Side-chain swaps in a minibinder against archaeal ribosomal protein L18e

The target was the 50S ribosomal protein L18e from Archaea.

Target sequence: MKDSFATAVTEELQRAGRGKDAKFLGNISRLMSKPRKNLASVNLAKLDRITKKGEVVVVPGKLLGTGLLAHKLEIYSFGASKAAVEGVEKAGGSISPILELVKKHPKGTGVRIIK

Starting binder sequence: MSRREELLEEYSREMRIIERVYERLARKAGGEERRQLRWEKFRAAARLSAVFLPLIEEAEREEERQ

A model of the two together, with the target as the first chain:
Amino acid sequence: MKDSFATAVTEELQRAGRGKDAKFLGNISRLMSKPRKNLASVNLAKLDRITKKGEVVVVPGKLLGTGLLAHKLEIYSFGASKAAVEGVEKAGGSISPILELVKKHPKGTGVRIIK
Amino acid sequence: MSRREELLEEYSREMRIIERVYERLARKAGGEERRQLRWEKFRAAARLSAVFLPLIEEAEREEERQ
């Protein structure tokens, strides 16, 4: 298991002086263990069929790597397989977690939801 | 500041750390290693989002309660 990236993030968080309450960190860990029901599963083949180049897309669930995405998309999802991330980026697009959508598209204008 | 806004600021701060680590490591990475780093960045960012999203949703519900 390769964890050099995770190690580097941990060291930076320690260096940044996260003197934050240990209770907060415990709550985060507990919340991360809760299941996410009713999550969509969408593959690249479906995205390719129903989207156009340059669209902004939300997948409220997990993006799967099956199929080929042949055009650029700006995608936000709860999760993705490694193959899905690679396939999106090979098509020239981007994929980010859902919370980045709140920052980059706060009004949601033109954002398409795909289940 | 509101609790929702404080949580978004903390999320942004930690996300910026993830981005800085990626940029540092990716500068010396080529091809396959760079693709692996992008996947690891997405994975770390997704875990961070999964931690903060329910907290932000909870804060929004409490603010709507009035």
């Amino acid at each position: 298991m390769k964890d050099s990236f995770a190690t580097a993030v941990t060291e930076e968080l320690q260096r940044a002086g996260r003197g934050k309450d240990a209770k907060f960190l415990g709550n985060i860990s507990r919340l991360m263990s809760k299941p996410r029901k009713n999550l969509a599963s969408v593959n690249l083949a479906k995205l390719d069929r129903i989207t156009k180049k340059g669209e902004v897309v939300v997948v409220p669930g997990k993006l799967l790597g099956t199929g080929l995405l042949a055009h650029k998309l700006e995608i936000y999802s709860f999760g993705a397989s490694k193959a899905a991330v690679e396939g999106v980026e090979k098509a020239g697009g981007s994929i980010s977690p859902i919370l980045e959508l709140v920052k980059k598209h706060p009004k949601g204008t033109g954002v398409r939801i795909i289940k | 500041m509101s609790r929702r806004e404080e949580l978004l600021e903390e999320y942004s701060r930690e996300m910026r750390i993830i981005e800085r680590v990626y940029e540092r490591l990716a500068r010396k990475a080529g091809g396959e290693e760079r693709r692996q780093l992008r996947w690891e960045k997405f994975r770390a960012a997704a875990r961070l989002s999964a931690v903060f999203l329910p907290l932000i949703e909870e804060a929004e519900r409490e603010e709507e309660r009035q």

All structures and outcomes described here were computed, and none was tested in the laboratory.

The first design carried p.Tyr11Arg, and its predicted affinity was far lower than that of the reference, meaning the best design so far, here the starting binder. Tyr11, on the binder's first helix, had rested against target Leu99, Glu100 and Lys103 and formed a hydrogen bond to Glu100. With arginine there, the binder could not be placed reliably on the target. Arginine might in principle pair with Glu100, but it probably could not replace the broad ring, and it would bring a positive charge near Lys103.

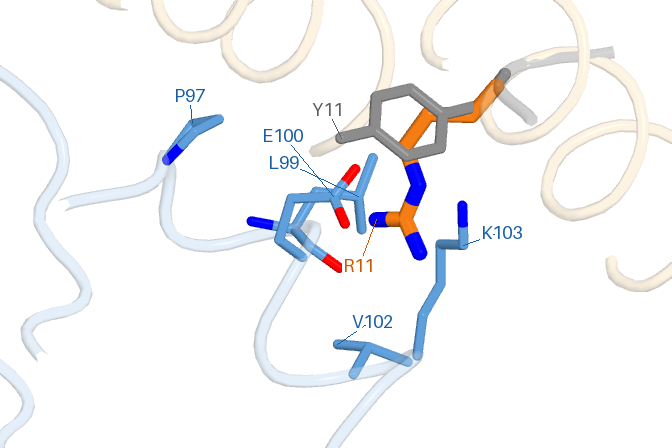
The p.Tyr11Arg swap, laid onto the reference pose near target Leu99, Glu100 and Lys103, with the old side chain in gray, the new one in orange and target residues in blue. Only one of the repeated predictions is pictured each time, with dashes for its possible hydrogen bonds; only those that persist from model to model count as bonds in the text.

The swap p.Phe42Ile was computed to be strongly unfavorable. From the binder's second helix, Phe42 had lain across target Gly79, Ala80, Val85, Ile95, Ser96 and Pro97, a largely nonpolar site where a loop, a helix and a strand meet. The isoleucine design had no dependable binding geometry. Since isoleucine is also hydrophobic, the site seemed to need the reach and flat shape of the ring as well.

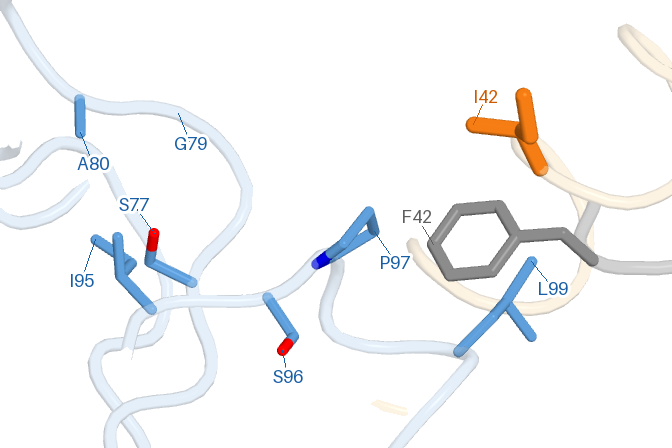
The p.Phe42Ile swap beside target Gly79, Ala80, Ile95, Ser96 and Pro97.

With p.Glu14Ile/p.Trp39Tyr, predicted binding was improved. On the first helix, Glu14 had touched only target Leu13, whereas Ile14 also reached target Leu25 and Ile28. On the second, Trp39 had covered target Ala80, Ser81, Lys82 and Val85, and the smaller tyrosine kept just Ser81 and Lys82. Elsewhere, binder Leu48 gained contact with target Met32, and binder Arg13 no longer sat close to the like charge of target Lys20. Replacing a carboxylate among leucines with a hydrocarbon side chain was a plausible source of the gain, but neither swap was tested alone. Both were carried forward in the new reference.

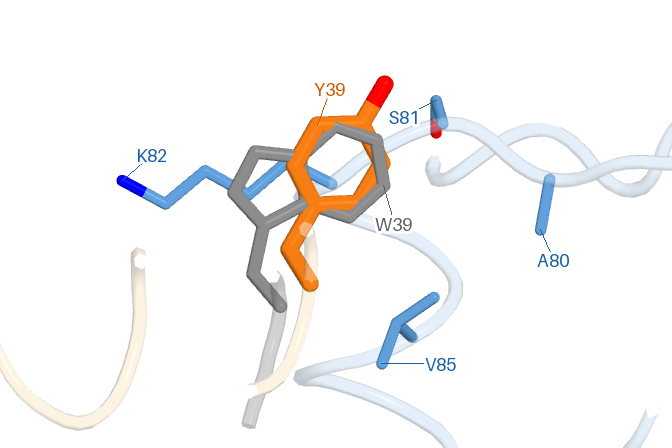
The p.Trp39Tyr swap beside target Ala80, Ser81, Lys82 and Val85.

Predicted affinity was much lower with p.Phe42Ser. The binder's ring had spanned the site from target Gly79 and Ala80 to Pro97, and without it no convincing complex emerged. Serine is short and polar, so it presumably left that surface uncovered.

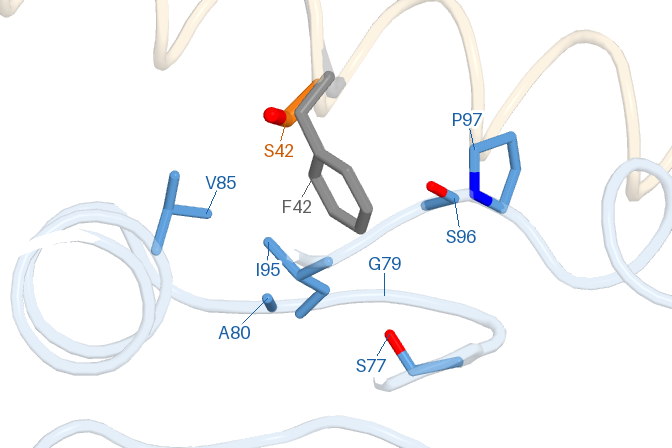
The p.Phe42Ser swap, laid onto the reference pose near target Gly79, Ala80, Val85, Ile95 and Pro97.

For p.Ala45Glu, predicted affinity was higher. Both alanine and glutamate at this second-helix position lay against target Pro97, so the local contact did not explain the gain. The differences appeared elsewhere, as binder Met15 met target Glu100 and binder Arg38 met target Val85. The longer side chain may have helped the helices settle slightly differently on the target. Glu45 joined Ile14 and Tyr39 in the reference.

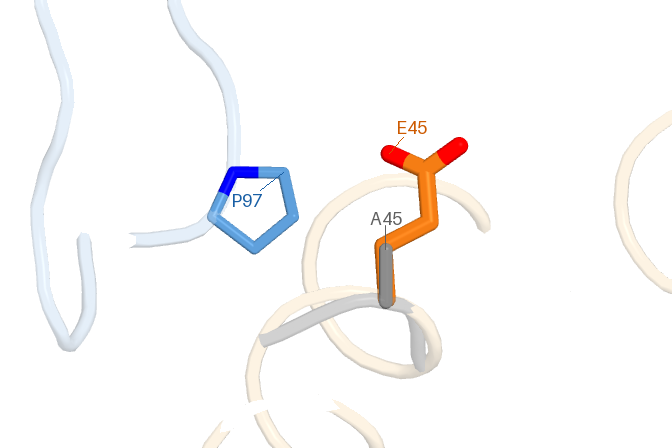
The p.Ala45Glu swap beside target Pro97.

When p.Phe42Ser was made on this updated reference, it was again computed to be highly unfavorable. The ring's contacts around target Val85, Ile95 and Pro97 gave way to an uncertain placement of the whole binder. Having Glu45 nearby evidently did not make the phenylalanine dispensable.

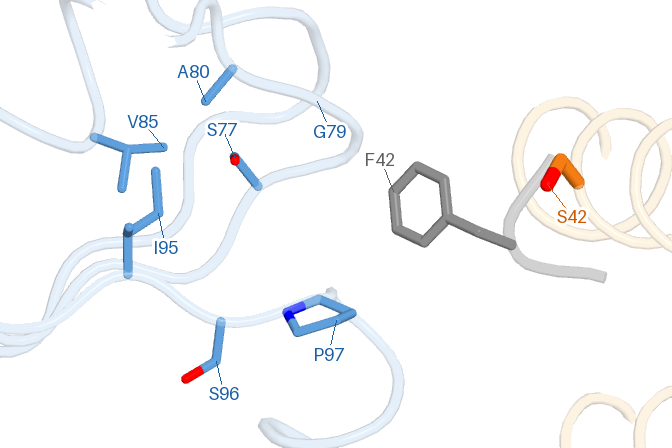
The p.Phe42Ser swap beside target Gly79, Ala80, Val85, Ile95 and Pro97.

The pair p.Glu45Trp/p.Leu48Met sharply reduced predicted binding. Locally, both second-helix residues touched more of the target: Trp45 added Ser96 to the Pro97 contact, and Met48 added Ile28 to the Met32 contact. However, binder Met15, Arg38 and Ala44 lost their hold on target Glu100, Val85 and Phe5, respectively. Added bulk may have nudged the binder out of its seat, although the blame could not be assigned to either swap. Extra local contact did not guarantee a better overall fit.

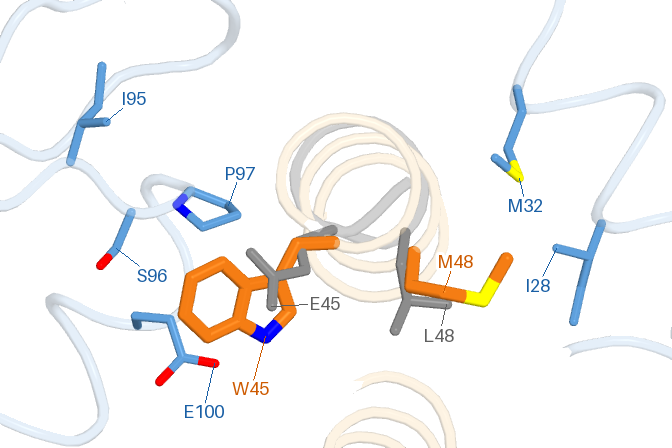
The p.Glu45Trp/p.Leu48Met swaps with target Ile28, Met32, Ser96 and Pro97.

The design with p.Gln36Glu/p.Glu45Ala had far lower predicted affinity. Binder Gln36, on the second helix, had leaned on target Lys82 and hydrogen-bonded to it, and glutamate turned that bond into a salt bridge. Ala45 still touched target Pro97, but the Met15 and Arg38 contacts that had arrived with Glu45 disappeared, as did one between binder Arg35 and target Glu86. Undoing the earlier gain probably contributed, while the separate effect of Glu36 remained unknown. Surface salt bridges often yield little, because both charges are already well solvated by water.

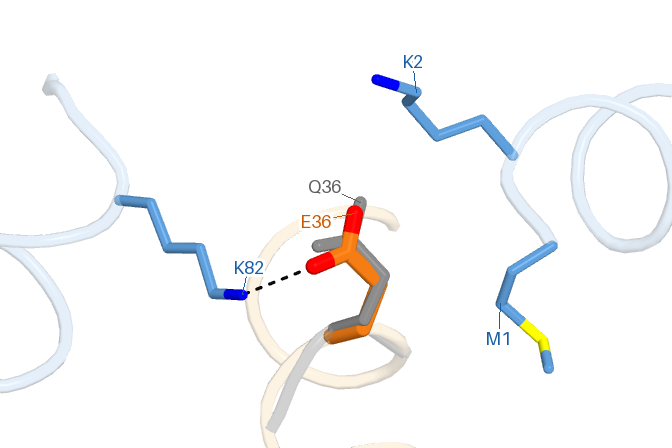
The p.Gln36Glu swap with target Met1, Lys2 and Lys82.

Predicted binding was essentially unchanged by p.Arg24Leu/p.Leu37Trp. On the first helix, Arg24 had formed a salt bridge with target Glu12, and leucine made no lasting contact in its place. On the second, Leu37 had only grazed target Phe5, whereas tryptophan packed against it. A loss and a gain may have cancelled, or both may have been minor. The reference stayed as it was.

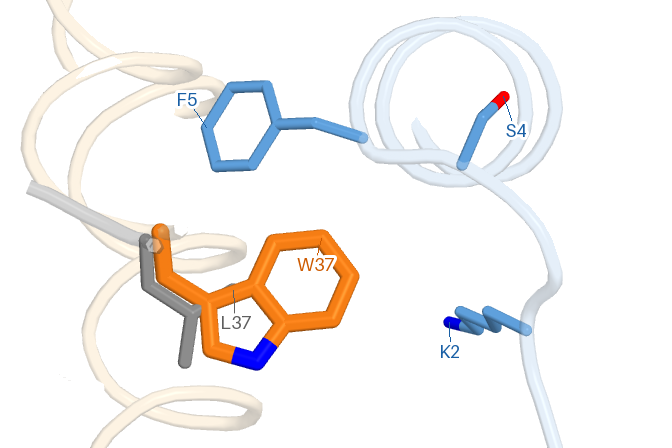
The p.Leu37Trp swap with target Lys2, Ser4 and Phe5.

The swap p.Arg20Phe was computed to be about neutral. Arg20, on the binder's first helix, had no persistent partner on the target, and phenylalanine came to rest against target Glu12. A ring laid on a charged surface residue probably buried too little nonpolar area to matter, and the swap was not kept.

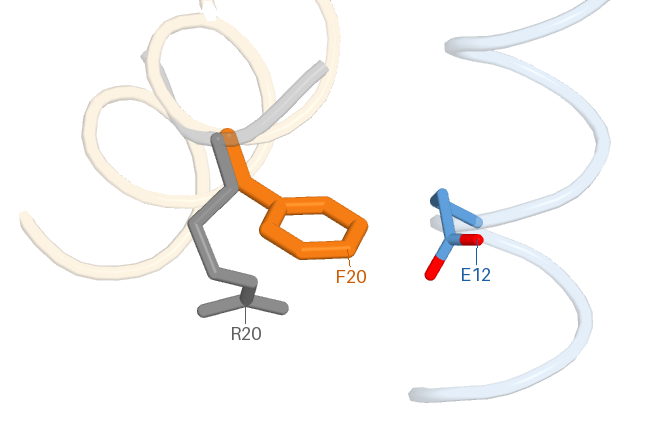
The p.Arg20Phe swap beside target Glu12.

With p.Ile56Leu, predicted affinity stayed about level. Both isomers packed against target Leu99 from the far end of the binder's second helix. This hydrophobic contact appeared indifferent to where the side chain branched, and the reference retained isoleucine.

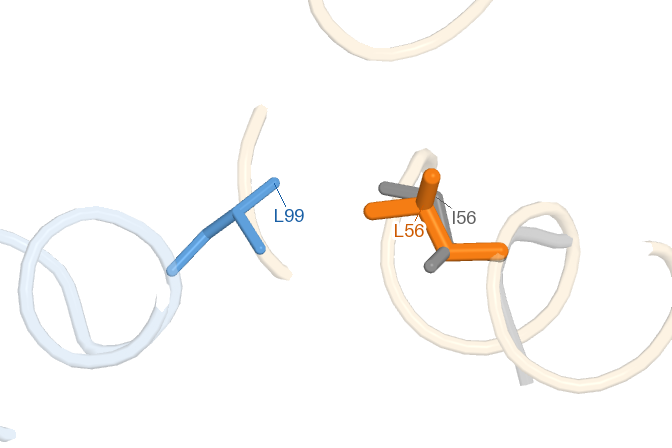
The p.Ile56Leu swap beside target Leu99.

The design carrying p.Val51Ile showed no real change in predicted binding. Val51, on the second helix, had touched target Ile28, Leu31 and Met32. Isoleucine kept Leu31 and Met32 but lost Ile28, and binder Ala44 drifted from target Phe5. This nonpolar helical face seemed to accommodate an extra carbon without rewarding it, so valine remained.

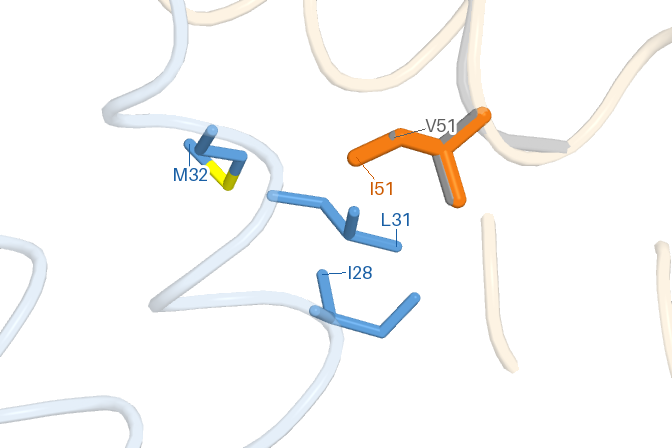
The p.Val51Ile swap beside target Ile28, Leu31 and Met32.

Introducing p.Ser49Phe reduced predicted binding severely. Ser49, on the binder's second helix, had sat against target Pro97 and hydrogen-bonded to the backbone of target Leu99. The phenylalanine design could not be positioned with any certainty. A serine so close to the target's main chain likely had little spare room, and the ring would both crowd the site and remove the hydrogen bond.

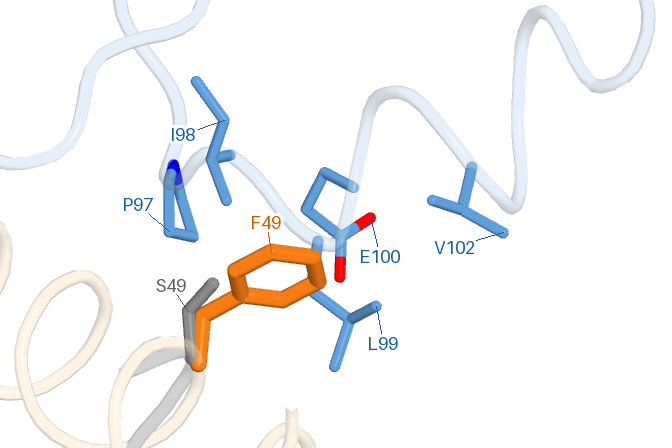
The p.Ser49Phe swap, laid onto the reference pose near target Pro97, Ile98, Leu99 and Glu100.

The combination p.Ile18Phe/p.Leu48Gln was computed to be unfavorable. On the first helix, Phe18 touched target Phe5 and Val9 just as isoleucine had, but binder Ile14, Met15 and Tyr22 lost contact with target Leu13, Glu100 and Phe5, respectively. Binder Arg24 also came near the like charge of target Arg15. On the second helix, Gln48 gave up leucine's packing on target Met32 and only brushed target Leu25. The larger ring may have displaced the first helix, and an amide would suit the nonpolar patch poorly, but the two effects could not be separated.

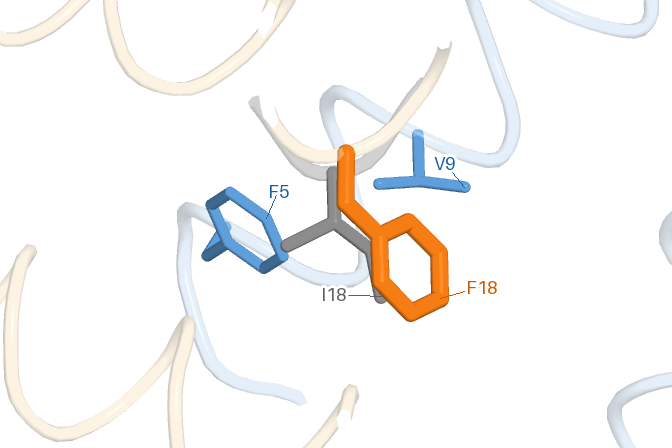
The p.Ile18Phe swap beside target Phe5 and Val9.

For p.Glu33Gln, predicted binding was more or less unchanged. Neither side chain at this position, early in the binder's second helix, made sustained contact with the target. Removing a charge outside the interface apparently mattered little, and the swap was not carried forward.

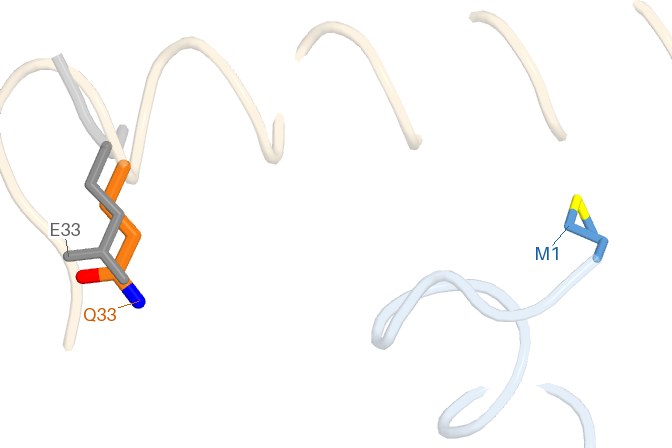
The p.Glu33Gln swap with target Met1.

Predicted affinity was markedly lower with p.Tyr11Met/p.Lys41Arg. Binder Tyr11 had engaged target Leu99, Glu100 and Lys103, while binder Lys41, on the second helix, had lain against target Phe5. The new design yielded no trustworthy arrangement of the two proteins. Methionine has neither the ring nor the hydroxyl of tyrosine, which made it the likelier cause given the earlier result at position 11. Still, Arg41 was never examined alone.

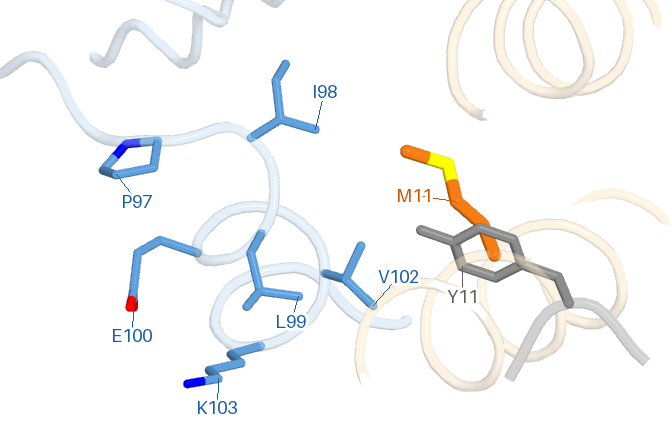
The p.Tyr11Met swap near target Leu99, Glu100, Val102 and Lys103.

The design with p.Tyr11Arg/p.Phe42Asn was computed to be very unfavorable. It removed the binder's aromatic contacts both with target Leu99, Glu100 and Lys103 and with the site around target Ile95 and Pro97, and its placement was unreliable. Arg11 alone had been enough to unsettle the starting design, so the result said little about asparagine itself, though a small polar amide seemed a poor substitute for Phe42.

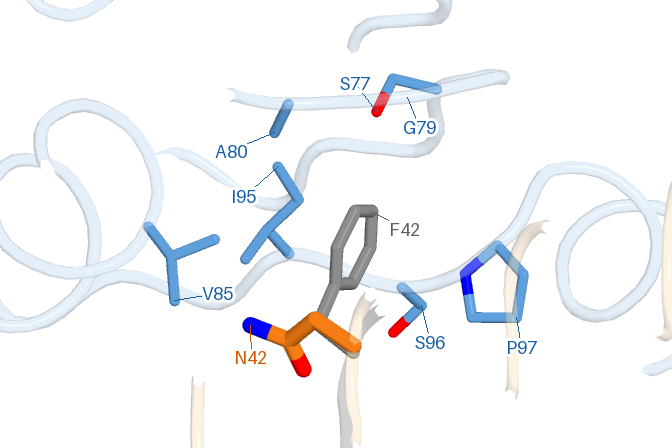
The p.Phe42Asn swap, laid onto the reference pose near target Gly79, Ala80, Val85, Ile95 and Pro97.

With p.Phe52Met, predicted binding was greatly reduced. Phe52, on the binder's second helix, had packed against target Phe24 and Ile28, and the methionine design had no well-defined bound position. As at position 42, a hydrophobic replacement was not sufficient. A rigid ring probably fitted against the target's own phenylalanine in a way that a slender, flexible chain could not.

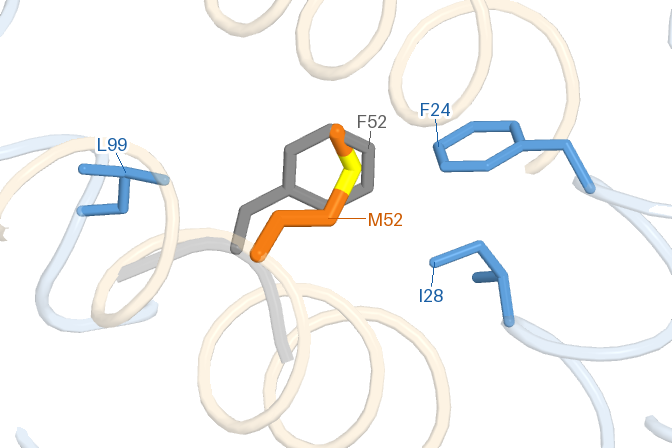
The p.Phe52Met swap, laid onto the reference pose near target Phe24, Ile28 and Leu99.

The swap p.Arg47Gly left predicted affinity roughly the same. Arg47, on the second helix, had lain on target Met32, whereas glycine made only glancing contact with target Ile28 and Met32. Binder Gln36 and Val51 lost packing on target Lys82 and Met32, respectively, and binder Arg13 approached the like charge of target Arg18. These small losses did not show in the outcome, which suggested that Arg47 was peripheral. The reference was retained.

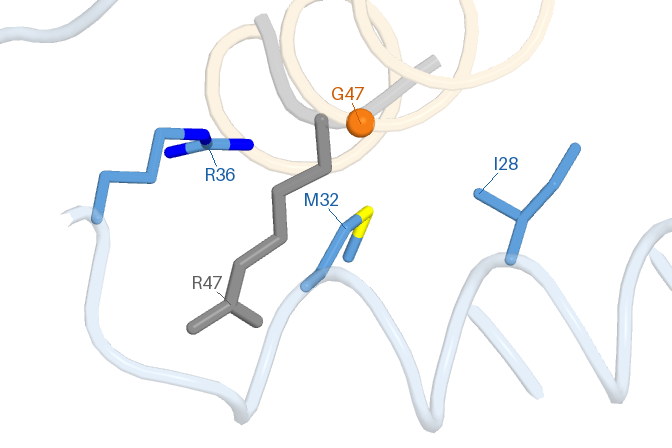
The p.Arg47Gly swap with target Ile28, Met32 and Arg36.

The best design overall carried p.Glu14Ile/p.Trp39Tyr/p.Ala45Glu. Its interface was modelled with confidence, and its predicted affinity was far higher than that of the starting binder.

Final binder sequence: MSRREELLEEYSRIMRIIERVYERLARKAGGEERRQLRYEKFRAEARLSAVFLPLIEEAEREEERQ

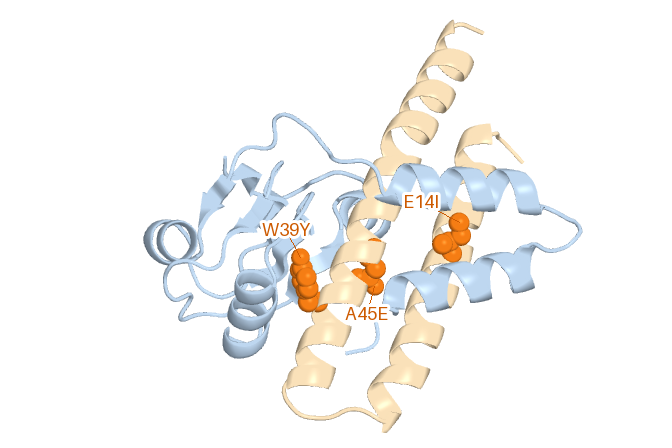
The whole final complex, with the target in pale blue, the binder in pale orange and the side chains that differ from the start as orange spheres.

Against this target, the predictions favored keeping aromatic rings at three binder positions: Tyr11 against target Leu99, Glu100 and Lys103, Phe42 in the site bounded by target Gly79, Ala80, Val85, Ile95 and Pro97, and Phe52 against target Phe24 and Ile28. They also favored the small, hydrogen-bonding Ser49 beside the backbone of target Leu99, and Glu45 over alanine beside target Pro97. Ile14, facing target Leu13 and Leu25, was favored together with Tyr39, facing target Ser81 and Lys82. Binder Ile18 and Leu48 appeared worth keeping as medium-sized hydrophobic residues, although they were changed only in combinations.

Binder positions 20, 33 and 47 tolerated the swaps tried, as did 24 and 37 together, and positions 51 and 56 accepted similar aliphatic side chains. The predictions argued against replacing the key rings, even with other hydrophobic residues, against bulk at position 49 and, less certainly, against a ring at 18 or 45. A new local contact or salt bridge was not enough when the binder lost its fit elsewhere on the target.